The starting design is a nanobody modelled against a DUF6894 domain-containing protein from Bradyrhizobium, possibly just one domain of it. Nothing is measured in the lab: structures and outcomes alike are computed.

Target: MSRYFFHVVGGDREYRDDNGLRFDSSQDAAAHAAKIAAELAQDGDQYRGFAVVVTDEDDRELKRVFVKLTEASS

Starting design: QVQLVESGGGLVQAGGSLRLSCAASGSSVSDYSMGWYRQAPGKQRELVAVIFYSTLRIYADSVEGRSTISSDNAKNTVYLQLSSLKPEDTAVYYCNAKSRDLLGDPRFIQYWGQGTQVTVSS

Predicted structure:
Amino acid sequence: MSRYFFHVVGGDREYRDDNGLRFDSSQDAAAHAAKIAAELAQDGDQYRGFAVVVTDEDDRELKRVFVKLTEASS
Amino acid sequence: QVQLVESGGGLVQAGGSLRLSCAASGSSVSDYSMGWYRQAPGKQRELVAVIFYSTLRIYADSVEGRSTISSDNAKNTVYLQLSSLKPEDTAVYYCNAKSRDLLGDPRFIQYWGQGTQVTVSS
Repeated sequence: MSRYFFHVVGGDREYRDDNGLRFDSSQDAAAHAAKIAAELAQDGDQYRGFAVVVTDEDDRELKRVFVKLTEASS
Repeated sequence: QVQLVESGGGLVQAGGSLRLSCAASGSSVSDYSMGWYRQAPGKQRELVAVIFYSTLRIYADSVEGRSTISSDNAKNTVYLQLSSLKPEDTAVYYCNAKSRDLLGDPRFIQYWGQGTQVTVSS
């Protein structure tokens, strides 16, 4: 079980996670990042082109999950 | 299930401050992505701030530098502190909780409070 951090980046903006969460694997952490990215996608297109970046405690990037455009019609 | 009750809205002068509270019951706020949204008359509801699972905080551009979202897990309450208020901040403010269960479901289950009116006079 390791601690992973979930930062959000896009354009000139960066939102850093100061706290992190513990997961058994980086795959579980990547799934959590996908949840955050999906939530951001539902808040309009202001986060278009943003990404959720998963890092370890040493700020090493492990995964990057992009915020997709608004869901396609049907 | 989680139930959400907002409070702290009211009338305030431009340049003033307010703290909105969202008291949750039924589930812990740390298990949700908790957000504040607002809707002014004739406009679409917009994100103000979100705190993801009591960790990462994100703010809309319109309130960047003038707002702070926080949680008090012991009181099961999420706060939105607004400062340097402007007349354009006038809206009904809603608390929102989004379910963690995303896998296999293209939609979040969401819970909303009743809303609290914020009115900023010039």

Numbering runs sequentially along each chain, not by an antibody scheme, and residues are the binder's unless marked as the target's. CDR2 spans a target helix and the neighbouring strands: F52 and Y53 lie against the helix, while L56 and I58 reach target V8 and Y15. S33 in CDR1 hydrogen-bonds to target E39, and F108 in CDR3 rests nearby. In the framework, Y37 and L47 meet target D43, and D61 forms a salt bridge with target R13.

The first candidate is I58Q/S99K. I58 sits among target V8, Y15, L40 and Y47, while S99 in CDR3 has no steady partner. The predicted consequence is that binding worsens greatly. No reliable pose emerges. A polar amide may suit this hydrophobic patch badly, though the added lysine could also be responsible.

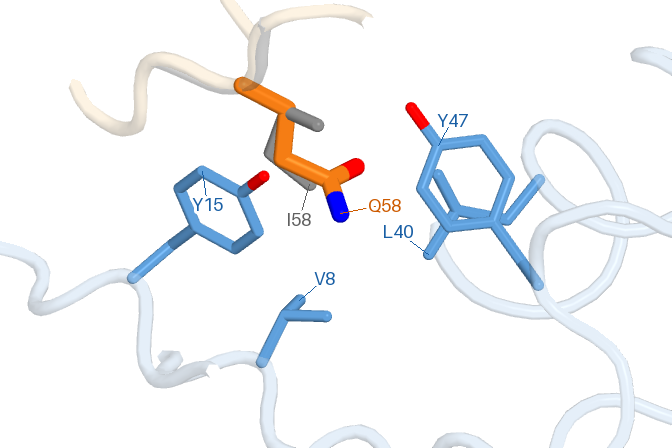
I58Q laid onto the earlier pose near target V8, Y15, L40 and Y47, with the old side chain gray, the new one orange and target residues blue. The close-ups each come from a single predicted structure, whose polar contacts are dashed; the text follows the consensus of the predictions, so the two can differ.

Y53F removes a hydroxyl from a residue that touches target H32 and hydrogen-bonds to target E39. Against the working design, still the starting sequence, its predicted binding is judged worse. The pose is uncertain, but the hydroxyl plausibly suits this polar stretch of helix.

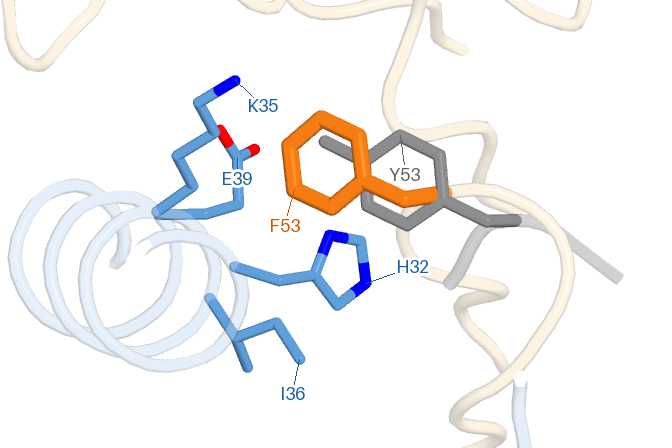
Y53F with target H32, K35, I36 and E39.

I58V trims one carbon from the side chain facing target V8, Y15, L40 and Y47. Predicted affinity shows a large improvement, and this becomes the working design. Valine keeps all those partners, while Y59 and D61 gain backbone hydrogen bonds to target Y47 and Q46, respectively. The smaller residue may let the segment settle closer. Y53 loses its bond to target E39, so that bond is apparently not essential.

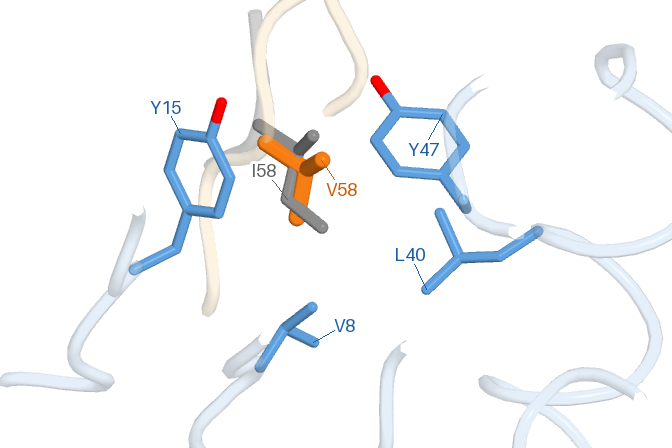
I58V with target V8, Y15, L40 and Y47.

F52H/R100W changes F52, which lies on target I36, E39 and L40, and R100, which reaches from CDR3 to target K35. If both are made, binding is predicted to be poorer. H52 keeps its hydrophobic neighbours and hydrogen-bonds to target E39, while W100 meets target A38 and E39. The new bond may not repay a more polar ring, but neither substitution is isolated.

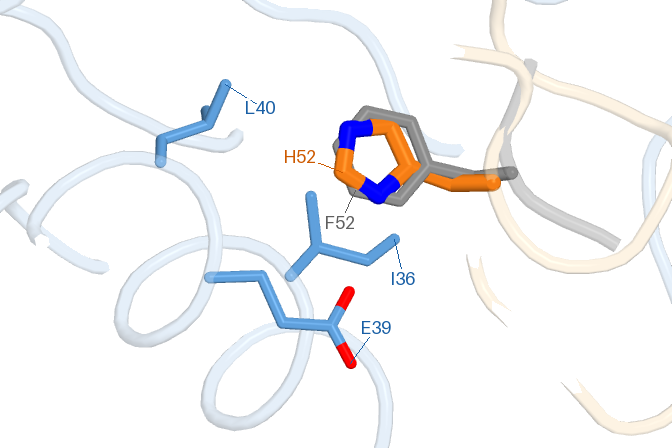
F52H with target I36, E39 and L40.

F52L puts a branched aliphatic group in place of the ring on target I36, E39 and L40. The computed result is that binding worsens sharply. The model finds no dependable pose, suggesting that hydrophobicity alone is insufficient here.

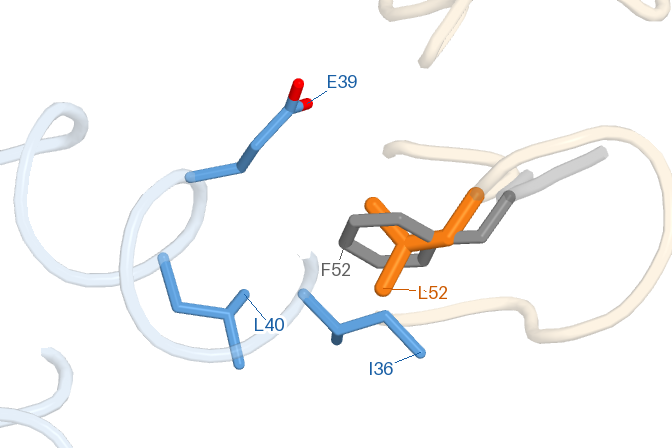
F52L with target I36, E39 and L40.

R57V replaces a CDR2 arginine that only grazes target Y15 and D18. Set against the working design, its modelled binding is judged worse. Valine still brushes target Y15, and T55 loses touch with target N19. Such faint contacts offer no clear explanation.

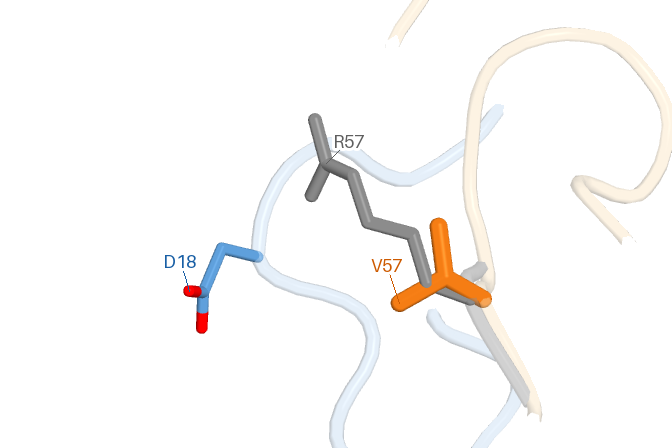
R57V with target D18.

F52M offers target I36, E39 and L40 a flexible chain instead of a ring. Predicted affinity shows a steep decline. Methionine reaches the same residues, so the contacts alone do not explain it. A flat, rigid ring may fit the helix more closely.

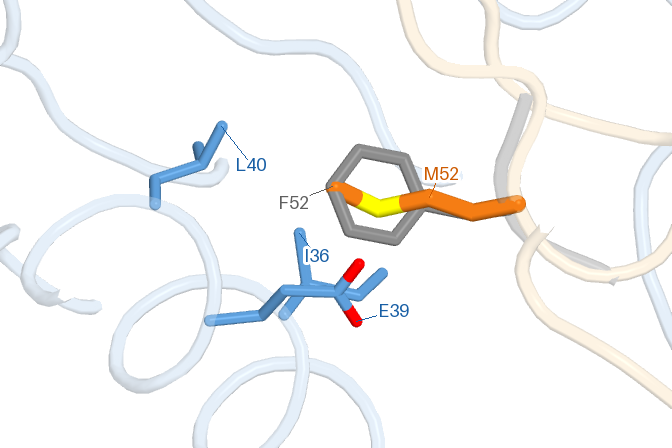
F52M with target I36, E39 and L40.

F108N replaces the CDR3 ring resting on target E39 and Q42. With this substitution, binding is expected to be comparable. Asparagine finds no lasting partner, and R100 leaves target K35. Those contacts seem to contribute little, and F108 stays.

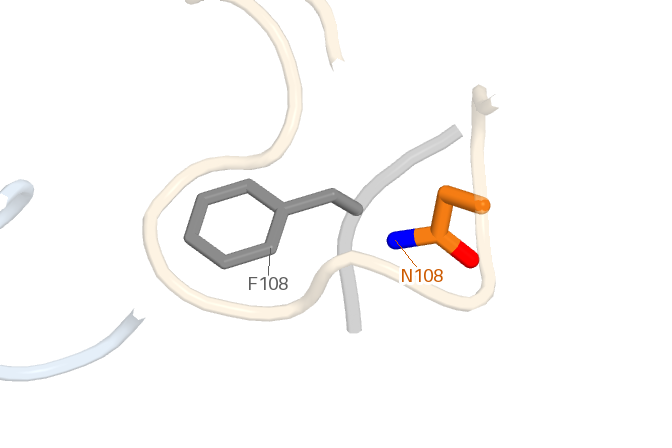
F108N, with the old binder laid onto the new pose and no target residue close enough to draw.

F52H/V58D alters both the ring on target I36, E39 and L40 and the valine among target V8, Y15, L40 and Y47. In the prediction, binding worsens greatly. No trustworthy pose is found. Burying a carboxylate among hydrophobic residues is probably costly, although the histidine may share the blame.

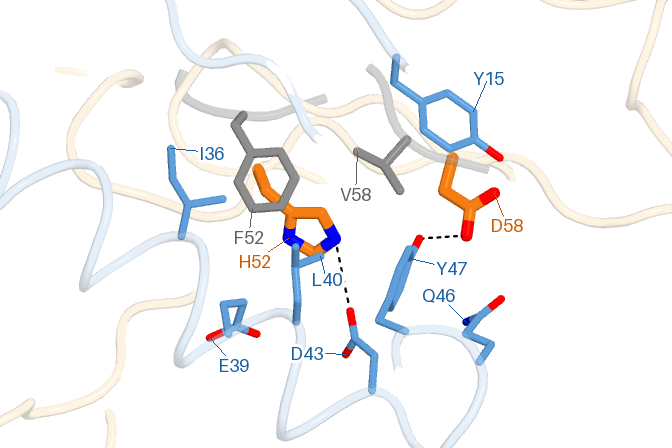
F52H/V58D with target Y15, I36, E39, L40, D43, Q46 and Y47.

R57Y puts an aromatic ring where arginine skims target Y15 and D18. Its predicted binding is judged far worse than the working design's. Tyrosine only brushes target Y15 and N19, T55 loses target N19, and D61 loses its backbone bond to target Q46. The rigid bulk may disturb how CDR2 sits.

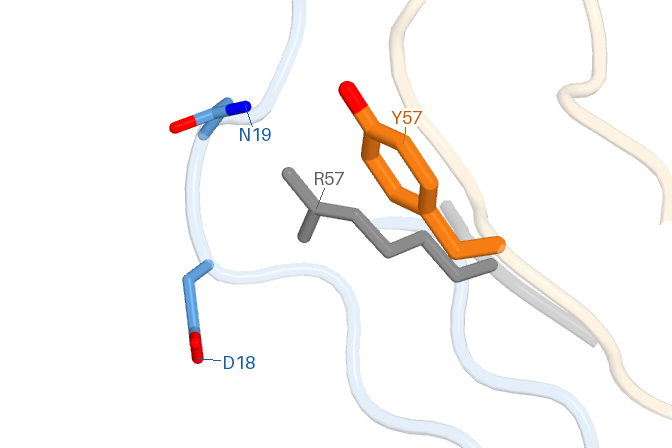
R57Y with target D18 and N19.

F52L/F108Y changes two rings on the helix, the first touching target I36, E39 and L40, the second target E39 and Q42. Computed affinity shows a large decline. The pose is unreliable. F52L does much the same alone, so this says little about tyrosine at 108.

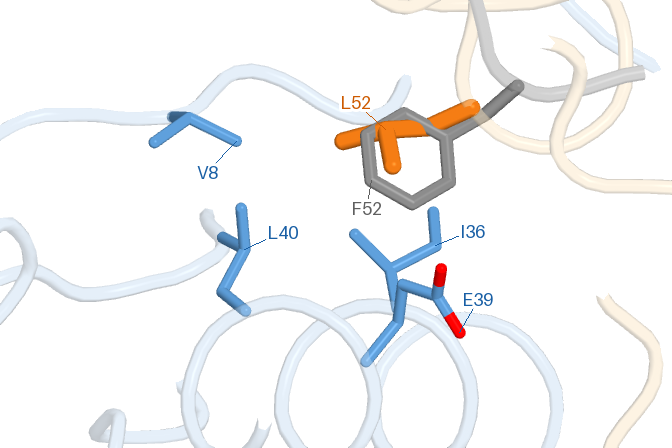
F52L with target V8, I36, E39 and L40.

L56W/P106T enlarges a leucine nestled among target F6, V8, Y15, D17 and I36, and replaces a CDR3 proline that grazes target Q42. If both are made, binding is expected to be much poorer. The model cannot place the binder with confidence. Tryptophan may overfill the site, or losing proline may loosen CDR3.

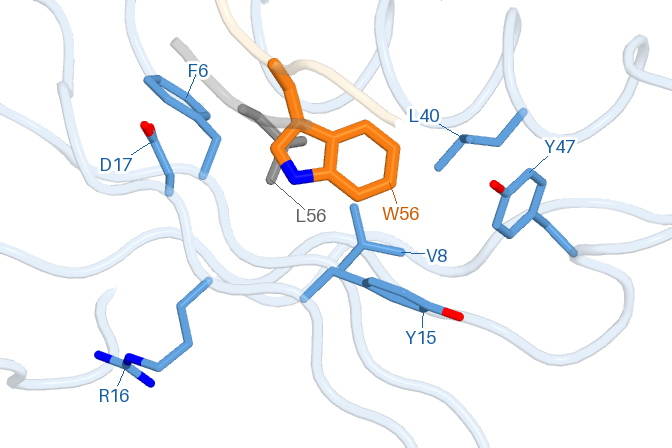
L56W with target F6, V8, Y15, R16, D17, L40 and Y47.

R57A cuts the arginine skimming target Y15 and D18 back to a methyl group. The prediction is that binding improves, and the substitution joins I58V in the working design. Alanine brushes target Y15, and L56 gains target H7. T55 loses target N19 here too, so that loss cannot explain the valine and tyrosine results. Perhaps alanine frees CDR2 to settle, flexible arginine can bend away, and branched or aromatic groups cannot.

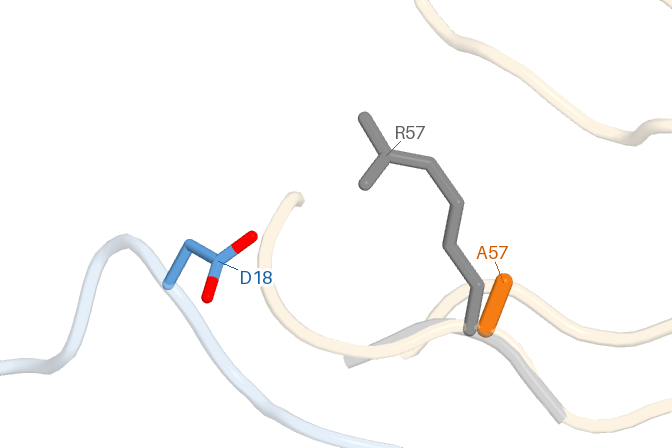
R57A with target D18.

K98Y replaces a CDR3 lysine that lies against target E39 and forms a salt bridge with it. Compared with the working design, its predicted binding is judged worse. Tyrosine keeps the contact without the charge. Y53 regains its bond to target E39, but A60 loses a backbone bond to target Y47 and F108 leaves target Q42. A positive charge probably suits this acidic stretch.

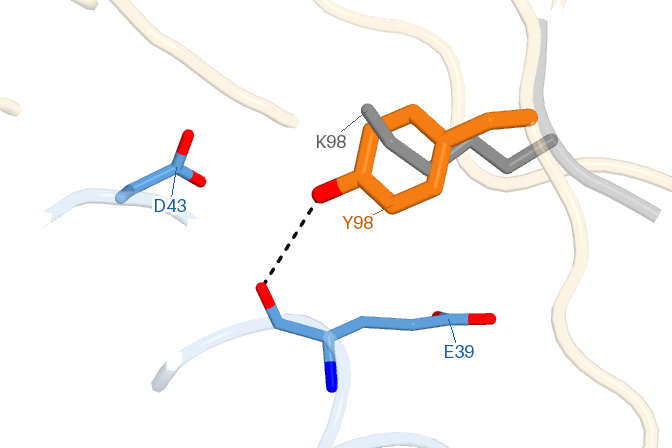
K98Y with target E39 and D43.

F108E puts an acid in place of the ring now touching target K35, A38, E39 and Q42. Modelled affinity shows no real departure from the working design, which is kept. Glutamate only grazes target Q42, and A60 loses its bond to target Y47. As with asparagine, the ring appears dispensable.

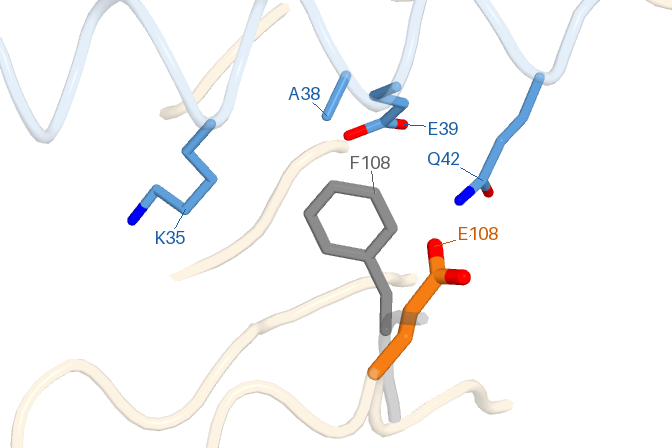
F108E with target K35, A38, E39 and Q42.

S33Y/V58G enlarges the serine bonded to target E39 and removes the side chain among target V8, Y15, L40 and Y47. With this pair, binding is predicted to be far poorer. No convincing pose results. Glycine could leave a cavity and tyrosine could crowd the helix, but their effects cannot be separated.

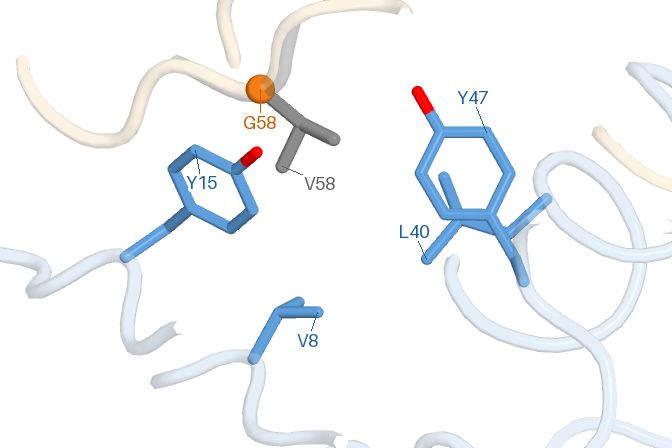
V58G laid onto the earlier pose near target V8, Y15, L40 and Y47.

Y59L changes a CDR2 residue that rests on target Y15 and makes backbone hydrogen bonds to target Y15 and Y47. In the model, binding holds, and Y59 is retained. Leucine keeps these contacts and adds a backbone bond to target R13. E64 also reaches that arginine, while A60 loses its bond to target Y47. The position probably works mainly through its backbone.

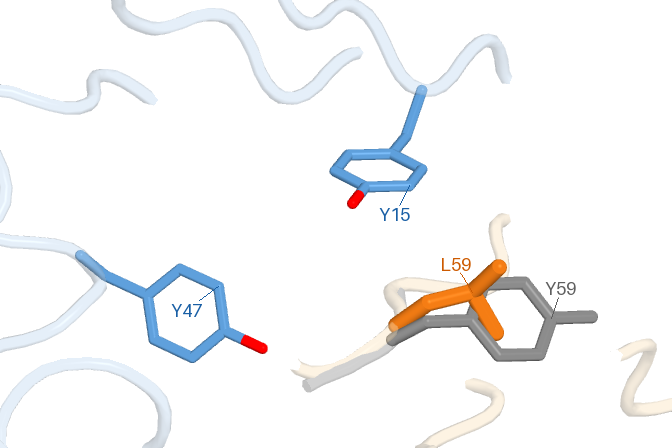
Y59L with target Y15 and Y47.

L56V/S99T shortens the leucine now touching target F6, H7, V8 and D17, and adds a methyl to a serine with no regular partner. Its predicted binding is judged better, and both substitutions enter the working design. V56 meets target F6, V8, Y15 and D17, while T99 brushes target K35 and E39. Y53 gains target I36 and bonds to target E39 again, though V58 leaves target L40 and the A60 and D61 backbone bonds disappear. CDR2 may have reseated, but neither substitution can take sole credit.

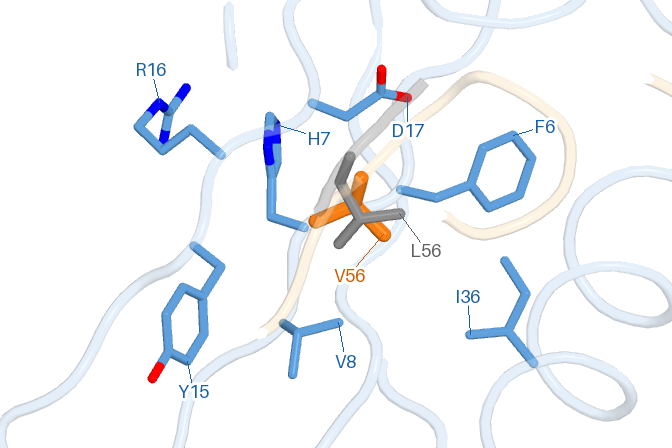
L56V with target F6, H7, V8, Y15, R16, D17 and I36.

V58I restores isoleucine where valine now touches target V8, Y15 and Y47. Predicted affinity shows essentially no departure from the working design, so valine stays. Isoleucine regains target L40 without evident benefit. Valine's earlier advantage seems to depend on the surrounding sequence, which has since changed.

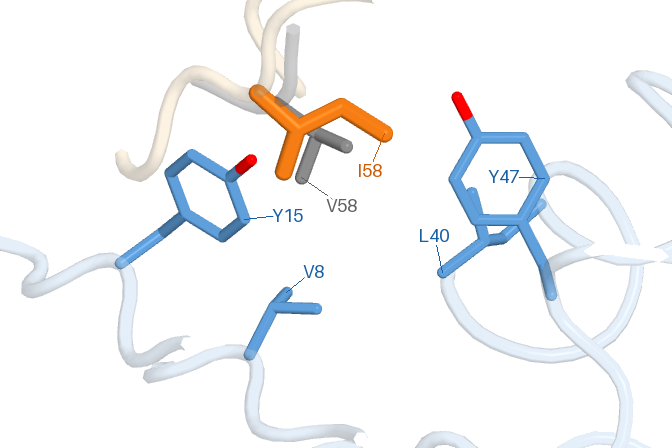
V58I with target V8, Y15, L40 and Y47.

The best design overall carries L56V/R57A/I58V/S99T. It has a confidently modelled interface and is predicted to bind far better than the start.

Final design: QVQLVESGGGLVQAGGSLRLSCAASGSSVSDYSMGWYRQAPGKQRELVAVIFYSTVAVYADSVEGRSTISSDNAKNTVYLQLSSLKPEDTAVYYCNAKTRDLLGDPRFIQYWGQGTQVTVSS

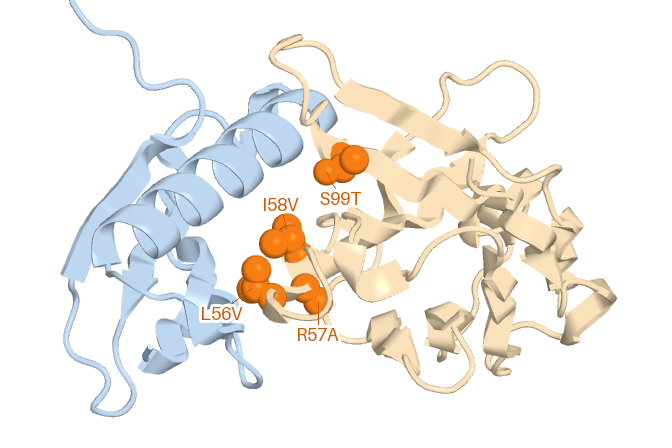
The final complex, with the target pale blue, the binder pale orange and side chains that differ from the start as orange spheres.

The predictions favor a binder whose CDR2 fits closely across the target's helix and strands. They favor phenylalanine at 52 against target I36, E39 and L40, tyrosine at 53 beside it, and alanine at 57. Compact hydrophobic residues suit 56 and 58 around target V8 and Y15, with valine at both in the final design. Polar partners surround this core: S33 bonds to target E39, Y37 and K98 to target D43, and D61 and E64 to target R13. Position 59 accepts leucine, and 108 accepts asparagine or glutamate.

The predictions disfavor leucine or methionine at 52, phenylalanine at 53, valine or tyrosine at 57, and tyrosine in place of K98. Histidine at 52, tryptophan at 56, and glutamine, aspartate or glycine at 58 also look worth avoiding, though each is tested only alongside another substitution.